Mutating a minibinder against the hydrogenase maturation factor HypA

Target, HypA from Planctomycetota (possibly a single domain of the protein): MHELTLAVALAELAEQEALRCGASHVSRLHVRAGVFRQVSPDLLKDAFAQVRRGALADAELDITVVMPAVYCLHCGAGEAFSSFTAHCRICGSADVEVRGGDELELTGMDVAEADDRQACVTGGGCGNDRTY

Starting binder, 66 residues: GNLHFEIVLKAGGIMEFLIQGKIIKEFKSKEEAKEWLRNSIKVNKQYDSEEVKEFAKMYEEVLKEL

Folding the sequences together gives this model.
């Protein structure tokens, strides 16, 4: 199953990050899934529950969908977001390209146990992006 | 205009799904392309996001042309 393979990879990554941060219990994993990845949130959560253990035994997934960007080939600046318009918002060019939307990234972890440790998030030196 | 979603048939029976001329996904057959679109619609509707739901609508339009 596609989601089981992803869940195993996420669990392995999260275990490594929990060790690096000294976290003994993780309550939540923050995951970004690109809109083109076809990641069912329900199926990924179910698959993760089957493989979580150790520090992750009680961890839940928080899955955020990531939209692609519209990149201007004329001016090269700025990203248009999900307005679905086919033109650059800065220079008006119709010469645009869609980029991104295929991400699957662990962006952070929360610790919610009696342990002294605070949430382990990307900005705090715990995060690691991995493309699958 | 809106972003242009399309599926094209290439030599050897390969199907390509494109947005604004950028290849997003390739398929070995028309049936594989249809299944990918159907699954994408199903998955995208599970998210509580208007932008993601708009992708589902665009996929539905492409699917009608197949």
């Amino acid at each position: 199953m596609h989601e089981l393979t992803l869940a195993v990879a996420l669990a392995e990554l999260a275990e490594q990050e929990a060790l690096r941060c000294g976290a003994s219990h993780v309550s939540r994993l923050h995951v970004r899934a690109g809109v083109f990845r076809q990641v069912s949130p329900d199926l990924l959560k179910d698959a993760f529950a089957q493989v979580r253990r150790g520090a992750l035994a009680d961890a839940e997934l928080d899955i955020t969908v990531v939209m692609p960007a519209v990149y201007c080939l004329h001016c090269g600046a700025g990203e248009a977001f999900s307005s679905f318009t086919a033109h650059c918002r800065i220079c008006g060019s119709a010469d645009v390209e869609v980029r991104g939307g295929d991400e699957l990234e662990l962006t952070g972890m929360d610790v919610a146990e009696a342990d002294d440790r605070q949430a382990c998030v990307t900005g705090g030196g715990c995060g690691n992006d991995r493309t699958y | 205009g809106n972003l242009h979603f399309e599926i094209v048939l290439k030599a050897g029976g390969i199907m390509e799904f494109l947005i604004q001329g950028k290849i997003i996904k390739e398929f070995k057959s028309k049936e594989e392309a249809k299944e990918w679109l159907r699954n994408s619609i199903k998955v995208n509707k599970q998210y509580d996001s208007e932008e993601v739901k708009e992708f589902a609508k665009m996929y539905e339009e492409v699917l009608k042309e197949l």

The site on HypA included a largely hydrophobic surface formed by Val35, Phe36, Val65, Met67, Pro68 and Phe84. Beside it lay the stretch from Gln38 to Asp42, which faced the binder's first helix, and the segment from Glu97 to Asp102, near the binder's third strand. The binder's second helix rested on the hydrophobic surface, and its N-terminus ran alongside target residues 84 to 86.

All structures and outcomes here were computed, so they are predictions of binding and not measurements. Mutations always refer to the binder. Each variant was built from and compared with the reference, meaning the best design up to that point, initially the starting binder.

1. K22P with W36D gave a far poorer predicted binder. In the reference, Lys22 on the third strand formed a salt bridge with target Glu97, while Trp36 in the first helix lay against target Gln38 and hydrogen-bonded to it through the backbone. The variant could not be placed reliably on HypA. Proline can disrupt a strand and aspartate cannot replace a large aromatic surface, so either mutation could have been responsible.

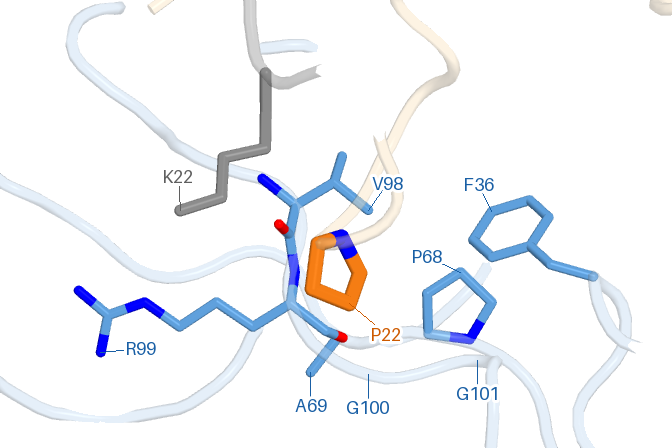
K22P near target Phe36, Val98 and Gly100, with the variant laid onto the earlier pose (old side chain gray, new one orange, target residues blue). Each close-up shows one of several predicted models, with close polar atoms joined by dashes; the description keeps to bonds found in a majority of the models.

2. W36L on its own also made a much poorer predicted binder, again without a trustworthy pose. Leucine kept the position hydrophobic, but that was not enough. The broad tryptophan ring may have been needed to cover target Gln38, or to support the binder's own fold around that contact.

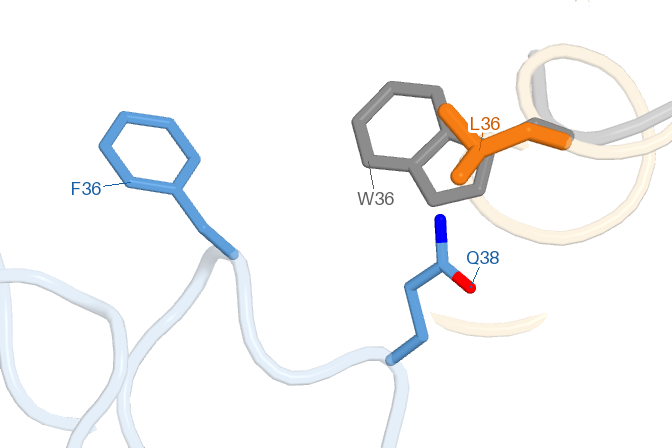
W36L beside target Phe36 and Gln38.

3. Combining F5M with W36L left the design a far poorer predicted binder. Phe5, on the first strand, had rested against target Phe84, but the variant's binding mode was too uncertain to show what methionine did there. Since W36L alone had a similar effect, all that could be said of F5M was that it brought no rescue.

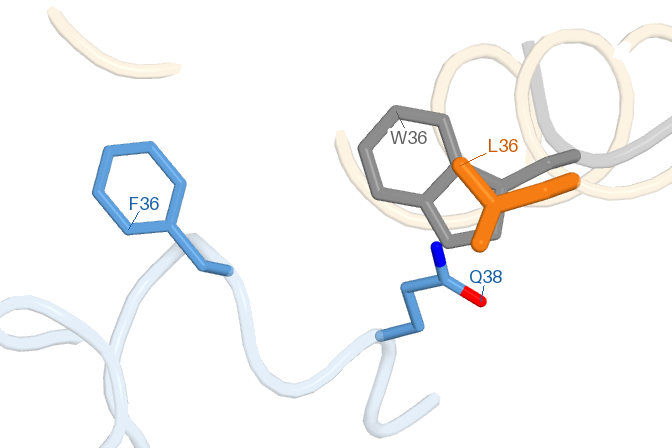
W36L in the double mutant, with target Phe36 and Gln38.

4. N39Q left predicted binding about the same. Asn39 in the first helix both touched and hydrogen-bonded to target Gln38, and the longer glutamine kept the touch without the bond. That hydrogen bond therefore seemed to contribute little, and the starting design remained the reference.

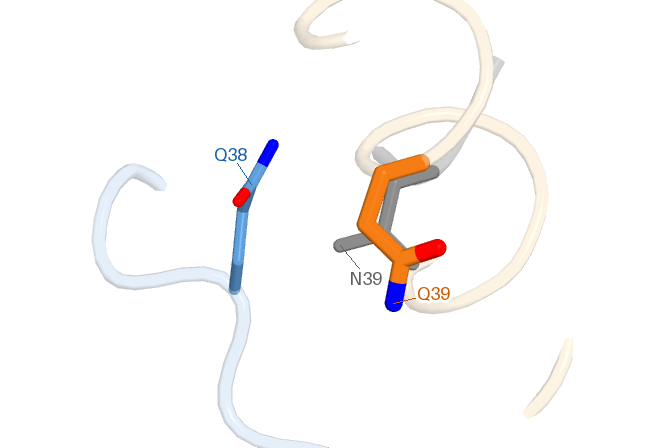
N39Q next to target Gln38.

5. With N39R and E51K, the design was neither a better nor a poorer predicted binder. Arg39 stayed against target Gln38, bonded to its backbone, and reached out to touch His2 and form a salt bridge with Glu3 of the target. In the second helix, Lys51 met target Met67 and Ser82 just as Glu51 had. A new salt bridge and a charge reversal thus brought no net gain, and neither mutation was kept.

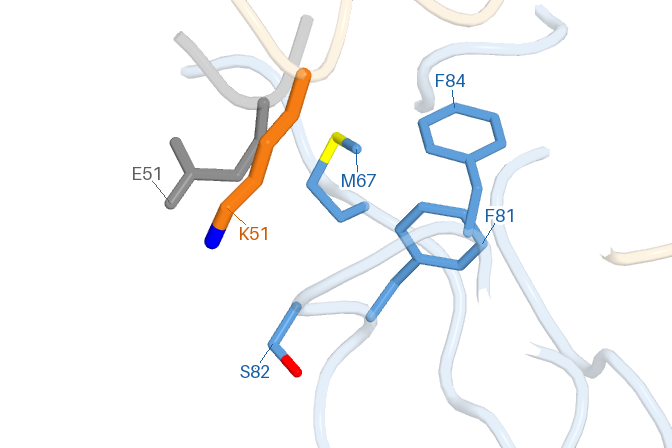
E51K among target Met67, Phe81, Ser82 and Phe84.

6. G1E plus E51Q made no real difference to predicted binding. Gly1 had a backbone-to-backbone hydrogen bond with target Ala86, whereas Glu1 only grazed target Phe84 and Thr85. Gln51 retained the contacts with target Met67 and Ser82 and added a hydrogen bond to the Ser82 backbone. The loss and gain may have cancelled, or both may have been minor. The reference was unchanged.

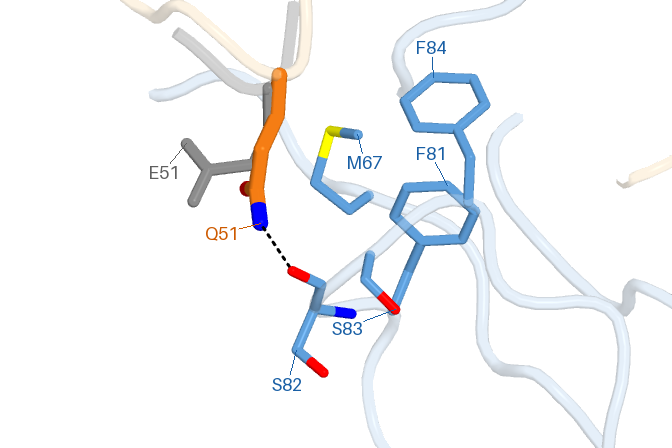
E51Q with target Met67, Ser82 and Phe84.

7. K22R together with I23V produced a better predicted binder, which became the reference. Where Lys22 had paired with target Glu97, Arg22 formed a salt bridge with target Asp102 and hydrogen-bonded to the backbone of Val98 and Gly100. Arginine's guanidinium group can donate in several directions at once, which suits a run of backbone carbonyls near an acid. Binder Ile19 lost contact with target Val98. Position 23 had no lasting target contact before or after, so K22R was the likelier cause, although it was not tested alone.

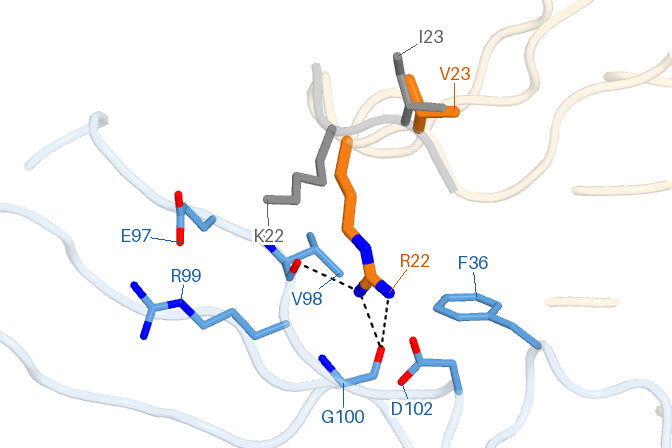
K22R and I23V, with target Glu97, Val98, Gly100 and Asp102.

8. The pair R22D and Q46L was a far poorer predicted binder. Asp22 kept a hydrogen bond to the target Val98 backbone, but lost the links to Gly100 and Asp102 and put a negative charge close to Glu97. In the first helix, Gln46 had hydrogen-bonded to target Ser40 and leaned on Pro41, while Leu46 merely brushed Ser40. Binder Ile19 regained target Val98, but charge repulsion and the lost polar contacts plausibly outweighed that.

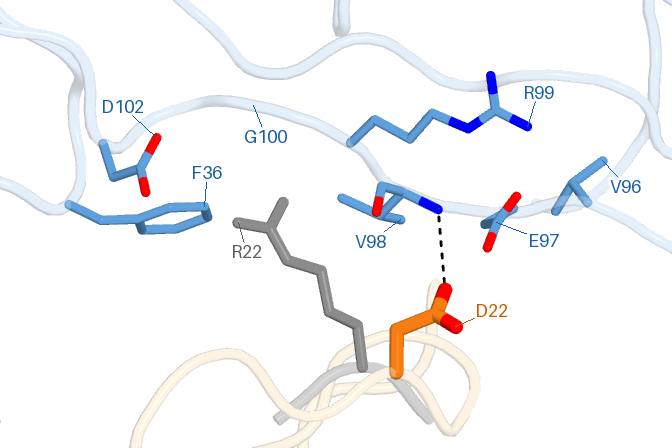
R22D near target Glu97, Val98, Gly100 and Asp102.

9. V43L made the design a poorer predicted binder. Val43, in the first helix, nestled against target Gln38, Val39 and Ser40, and leucine no longer met Val39. Nearby, binder Asn39 lost its hydrogen bond to target Gln38, and binder Gln46 lost its hold on target Ser40 and Pro41. The longer side chain probably disturbed how the helix sat on this stretch.

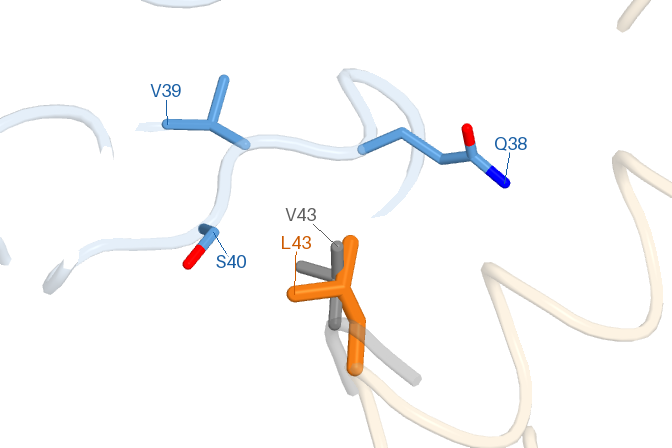
V43L against target Gln38, Val39 and Ser40.

10. A better predicted binder came from N44M, and it was carried forward as the reference. Asn44, also in the first helix, had hardly reached target Val35, whereas methionine settled against it. A longer, nonpolar side chain likely suited that hydrophobic residue better than a short amide. The interface adjusted elsewhere too: binder Leu3 picked up target Val70 and binder Arg22 met target Phe36, while binder Asn39 and Val52 lost packing with target Gln38 and Val35, respectively.

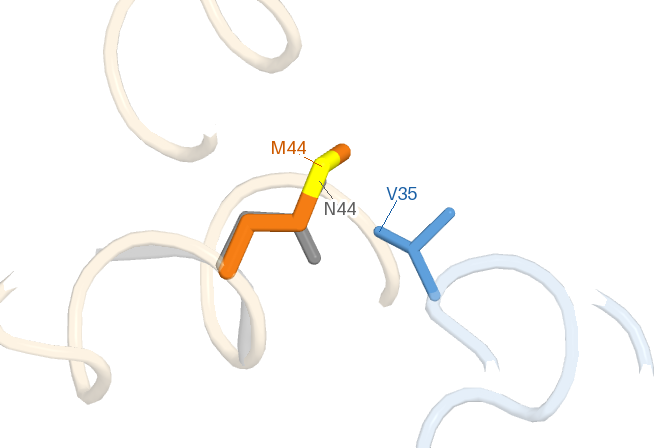
N44M beside target Val35.

11. G1F with W36L yielded a poorer predicted binder. Phe1 lacked glycine's backbone bond to target Ala86 and only skimmed Phe84, while Leu36 made no sustained contact with HypA. Binder Leu3 also lost its backbone hydrogen bond to target Phe84 and its contacts with Val70 and Thr85. This time W36L still allowed a pose, perhaps because the improved reference had more support elsewhere, but its share of the decline could not be separated from that of G1F.

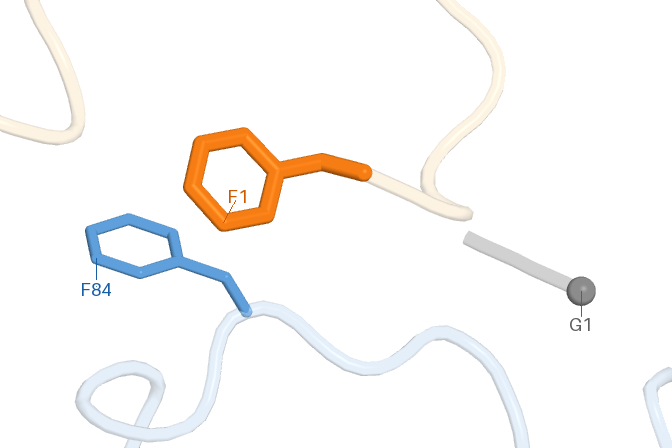
G1F near target Phe84, with the old binder laid onto the new pose.

12. S40D resulted in a poorer predicted binder. Binder Ser40, in the first helix, hydrogen-bonded to target Gln38 and sat close against it. Aspartate stayed in contact but did not make the bond. A small neutral hydroxyl apparently fitted here better than a carboxylate, which is costly to shield from water without a partner.

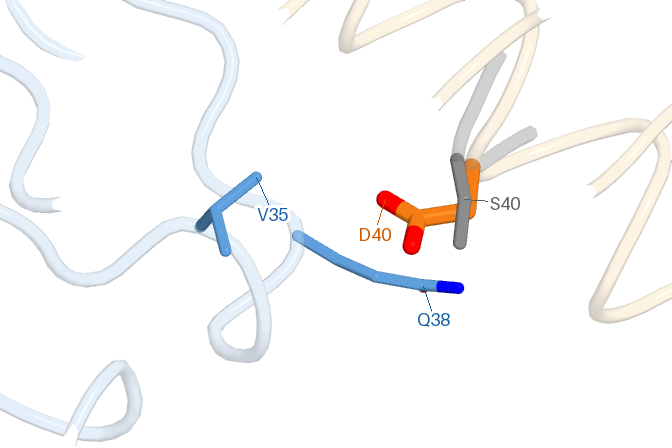
S40D with target Val35 and Gln38.

13. N2P and F55M together gave a better predicted binder and the next reference. Met55 in the second helix touched the same target residues as Phe55 had: Val35, Phe36, Met67, Pro68, Phe81 and Phe84. Pro2, like Asn2, made only glancing contact around target Phe84 and Ala86, and binder Arg22 gained packing against target Val98. These contacts did not clearly explain the improvement. Flexible methionine may have fitted the patch more comfortably, or proline may have steadied the N-terminal loop.

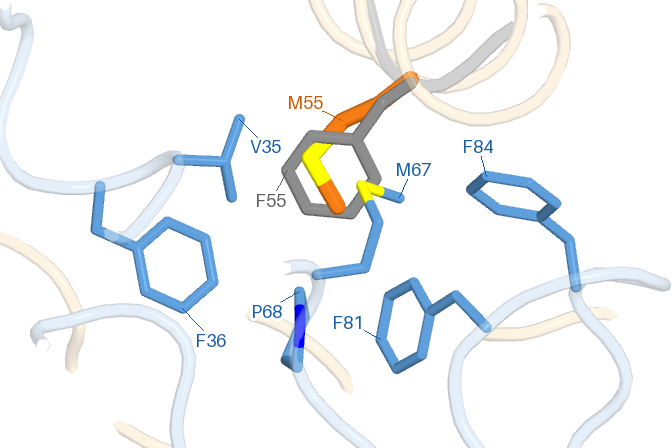
F55M surrounded by target Val35, Phe36, Met67, Pro68, Phe81 and Phe84.

14. After R22K and I24T, the design was a much poorer predicted binder. Lys22 returned to target Glu97, giving up arginine's contacts with Phe36, Val98, Gly100 and Asp102. On the same strand, the smaller, polar Thr24 lost isoleucine's contact with target Phe36. Binder Leu3 and Val52 gained packing, but the backbone bonds from Leu3 to target Phe84 and from Trp36 to target Gln38 disappeared, as did Phe5's contact with Phe84. Weakening the strand's grip seemed to unsettle the wider interface.

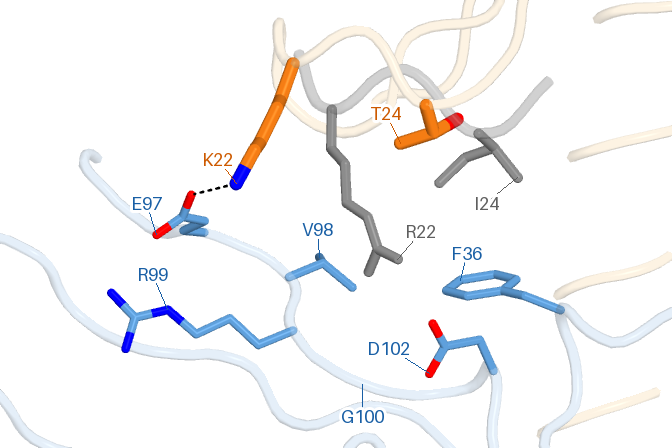
R22K and I24T, with target Phe36, Glu97, Val98, Gly100 and Asp102.

15. Q46S combined with M55L was a poorer predicted binder. The short Ser46 lost the hydrogen bond to target Ser40 and scarcely reached Pro41. Leu55 kept much of the hydrophobic patch but missed target Phe36 and Pro68, which both methionine and phenylalanine had touched. Binder Val52 took over from Glu51 against target Met67, and binder Phe5 left target Phe84. Both mutations shortened a side chain, and lost reach at either could explain the result.

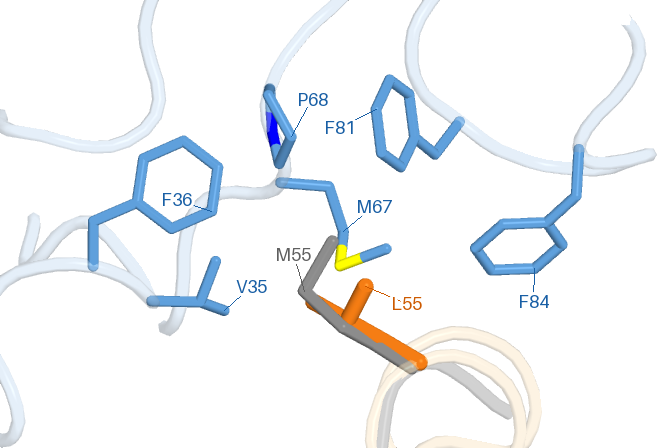
M55L among target Val35, Phe36, Met67, Pro68, Phe81 and Phe84.

16. Y47F with E51M also turned out to be a poorer predicted binder. Tyr47, in the loop between the helices, lay against target Pro41 and Val65 and hydrogen-bonded to the Val39 backbone. Phenylalanine preserved the packing but had no hydroxyl for the bond. Met51 added target Phe81 and Ser82 to the existing Met67 contact. As position 51 had seemed tolerant of lysine and glutamine, the missing hydroxyl was the stronger suspect, though it was not isolated.

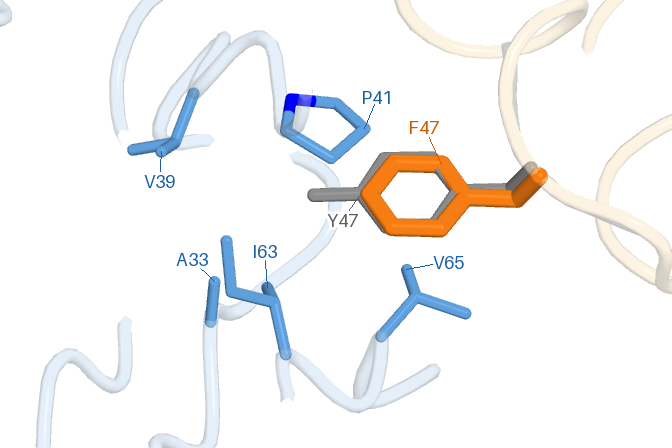
Y47F near target Val39, Pro41 and Val65.

17. V43S led to a poorer predicted binder. Serine touched only target Ser40, abandoning Gln38 and Val39, and binder Asn39 lost its hydrogen bond to target Gln38. Binder Gln46 gained contact with target Ser40 and a bond to the Asp42 backbone, which did not compensate. Taken with V43L, this suggested that the spot needed valine's compact, branched shape as well as its nonpolar character.

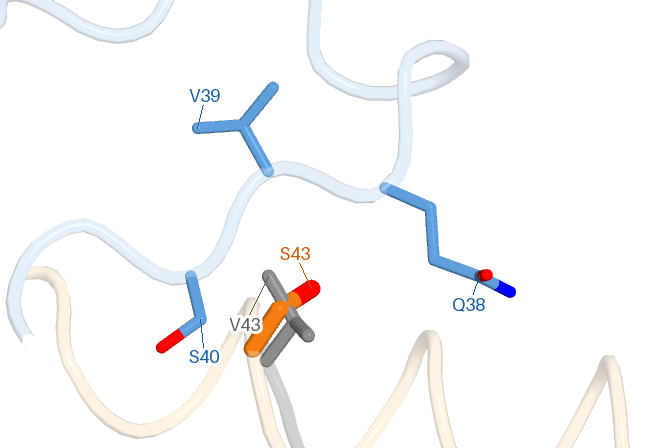
V43S facing target Gln38, Val39 and Ser40.

18. S40T plus V43Y made a far poorer predicted binder. Thr40 kept the hydrogen bond to target Gln38 but not the close packing, and Tyr43 met only target Ser40. Binder Trp36 and Asn39 both lost their hydrogen bonds to Gln38, while binder Gln46 gained contacts with target Asp42. The bulky ring probably displaced the helix, consistent with the other mutations at 43, although threonine may have contributed.

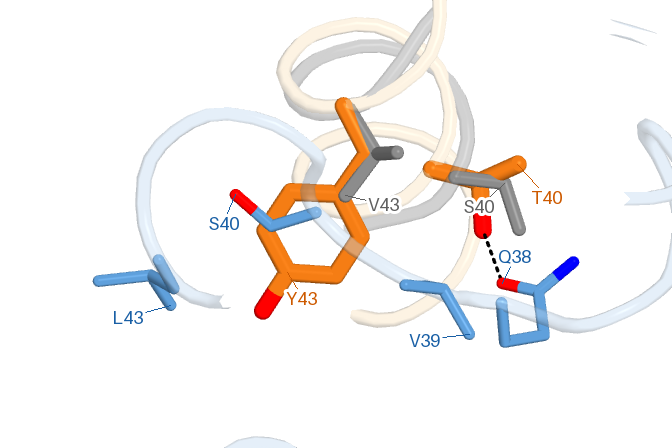
V43Y and S40T, with target Gln38, Val39, Ser40 and Leu43.

The best design overall was variant 13, carrying N2P, K22R, I23V, N44M and F55M. It was a far better predicted binder than the starting design, and its interface was modelled with confidence.

Final binder: GPLHFEIVLKAGGIMEFLIQGRVIKEFKSKEEAKEWLRNSIKVMKQYDSEEVKEMAKMYEEVLKEL

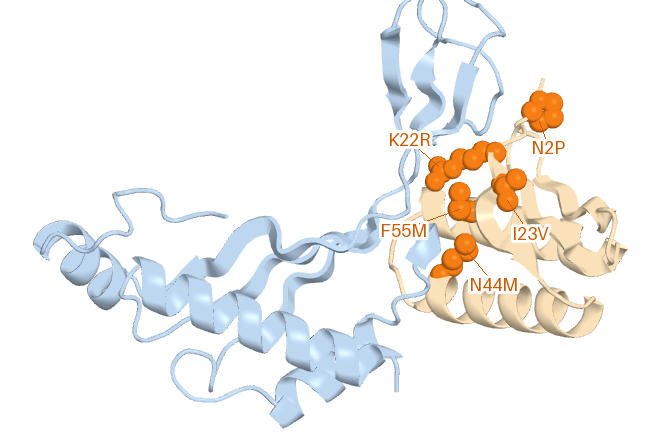
The final complex, with the target pale blue, the binder pale orange and the side chains that differ from the start as orange spheres.

Against HypA, the predictions favored a closely fitted first helix along target Gln38 to Pro41. That meant a large aromatic tryptophan at binder position 36, a small hydroxyl at 40 and compact valine at 43. Glutamine at 46 and tyrosine at 47 added hydrogen bonds, though both were only mutated alongside other positions.

The hydrophobic surface suited nonpolar side chains with enough reach: methionine at binder position 44 against target Val35, methionine at 55 across the patch, and isoleucine at 24 on target Phe36. Only the first of these was tested alone. At the edges, the best predicted binders had arginine at 22 engaging target Asp102 and the nearby backbone, and kept Gly1 and Leu3 paired with the backbone of target Ala86 and Phe84. Binder positions 39 and 51 appeared tolerant of polar substitutions.

The predictions argued most directly against leucine at binder position 36, aspartate at 40, and either lengthening or shrinking Val43. The double mutants also cautioned against an acid or proline at 22, and against trimming the side chains at 24, 46, 47 and 55 until they lost their target contacts.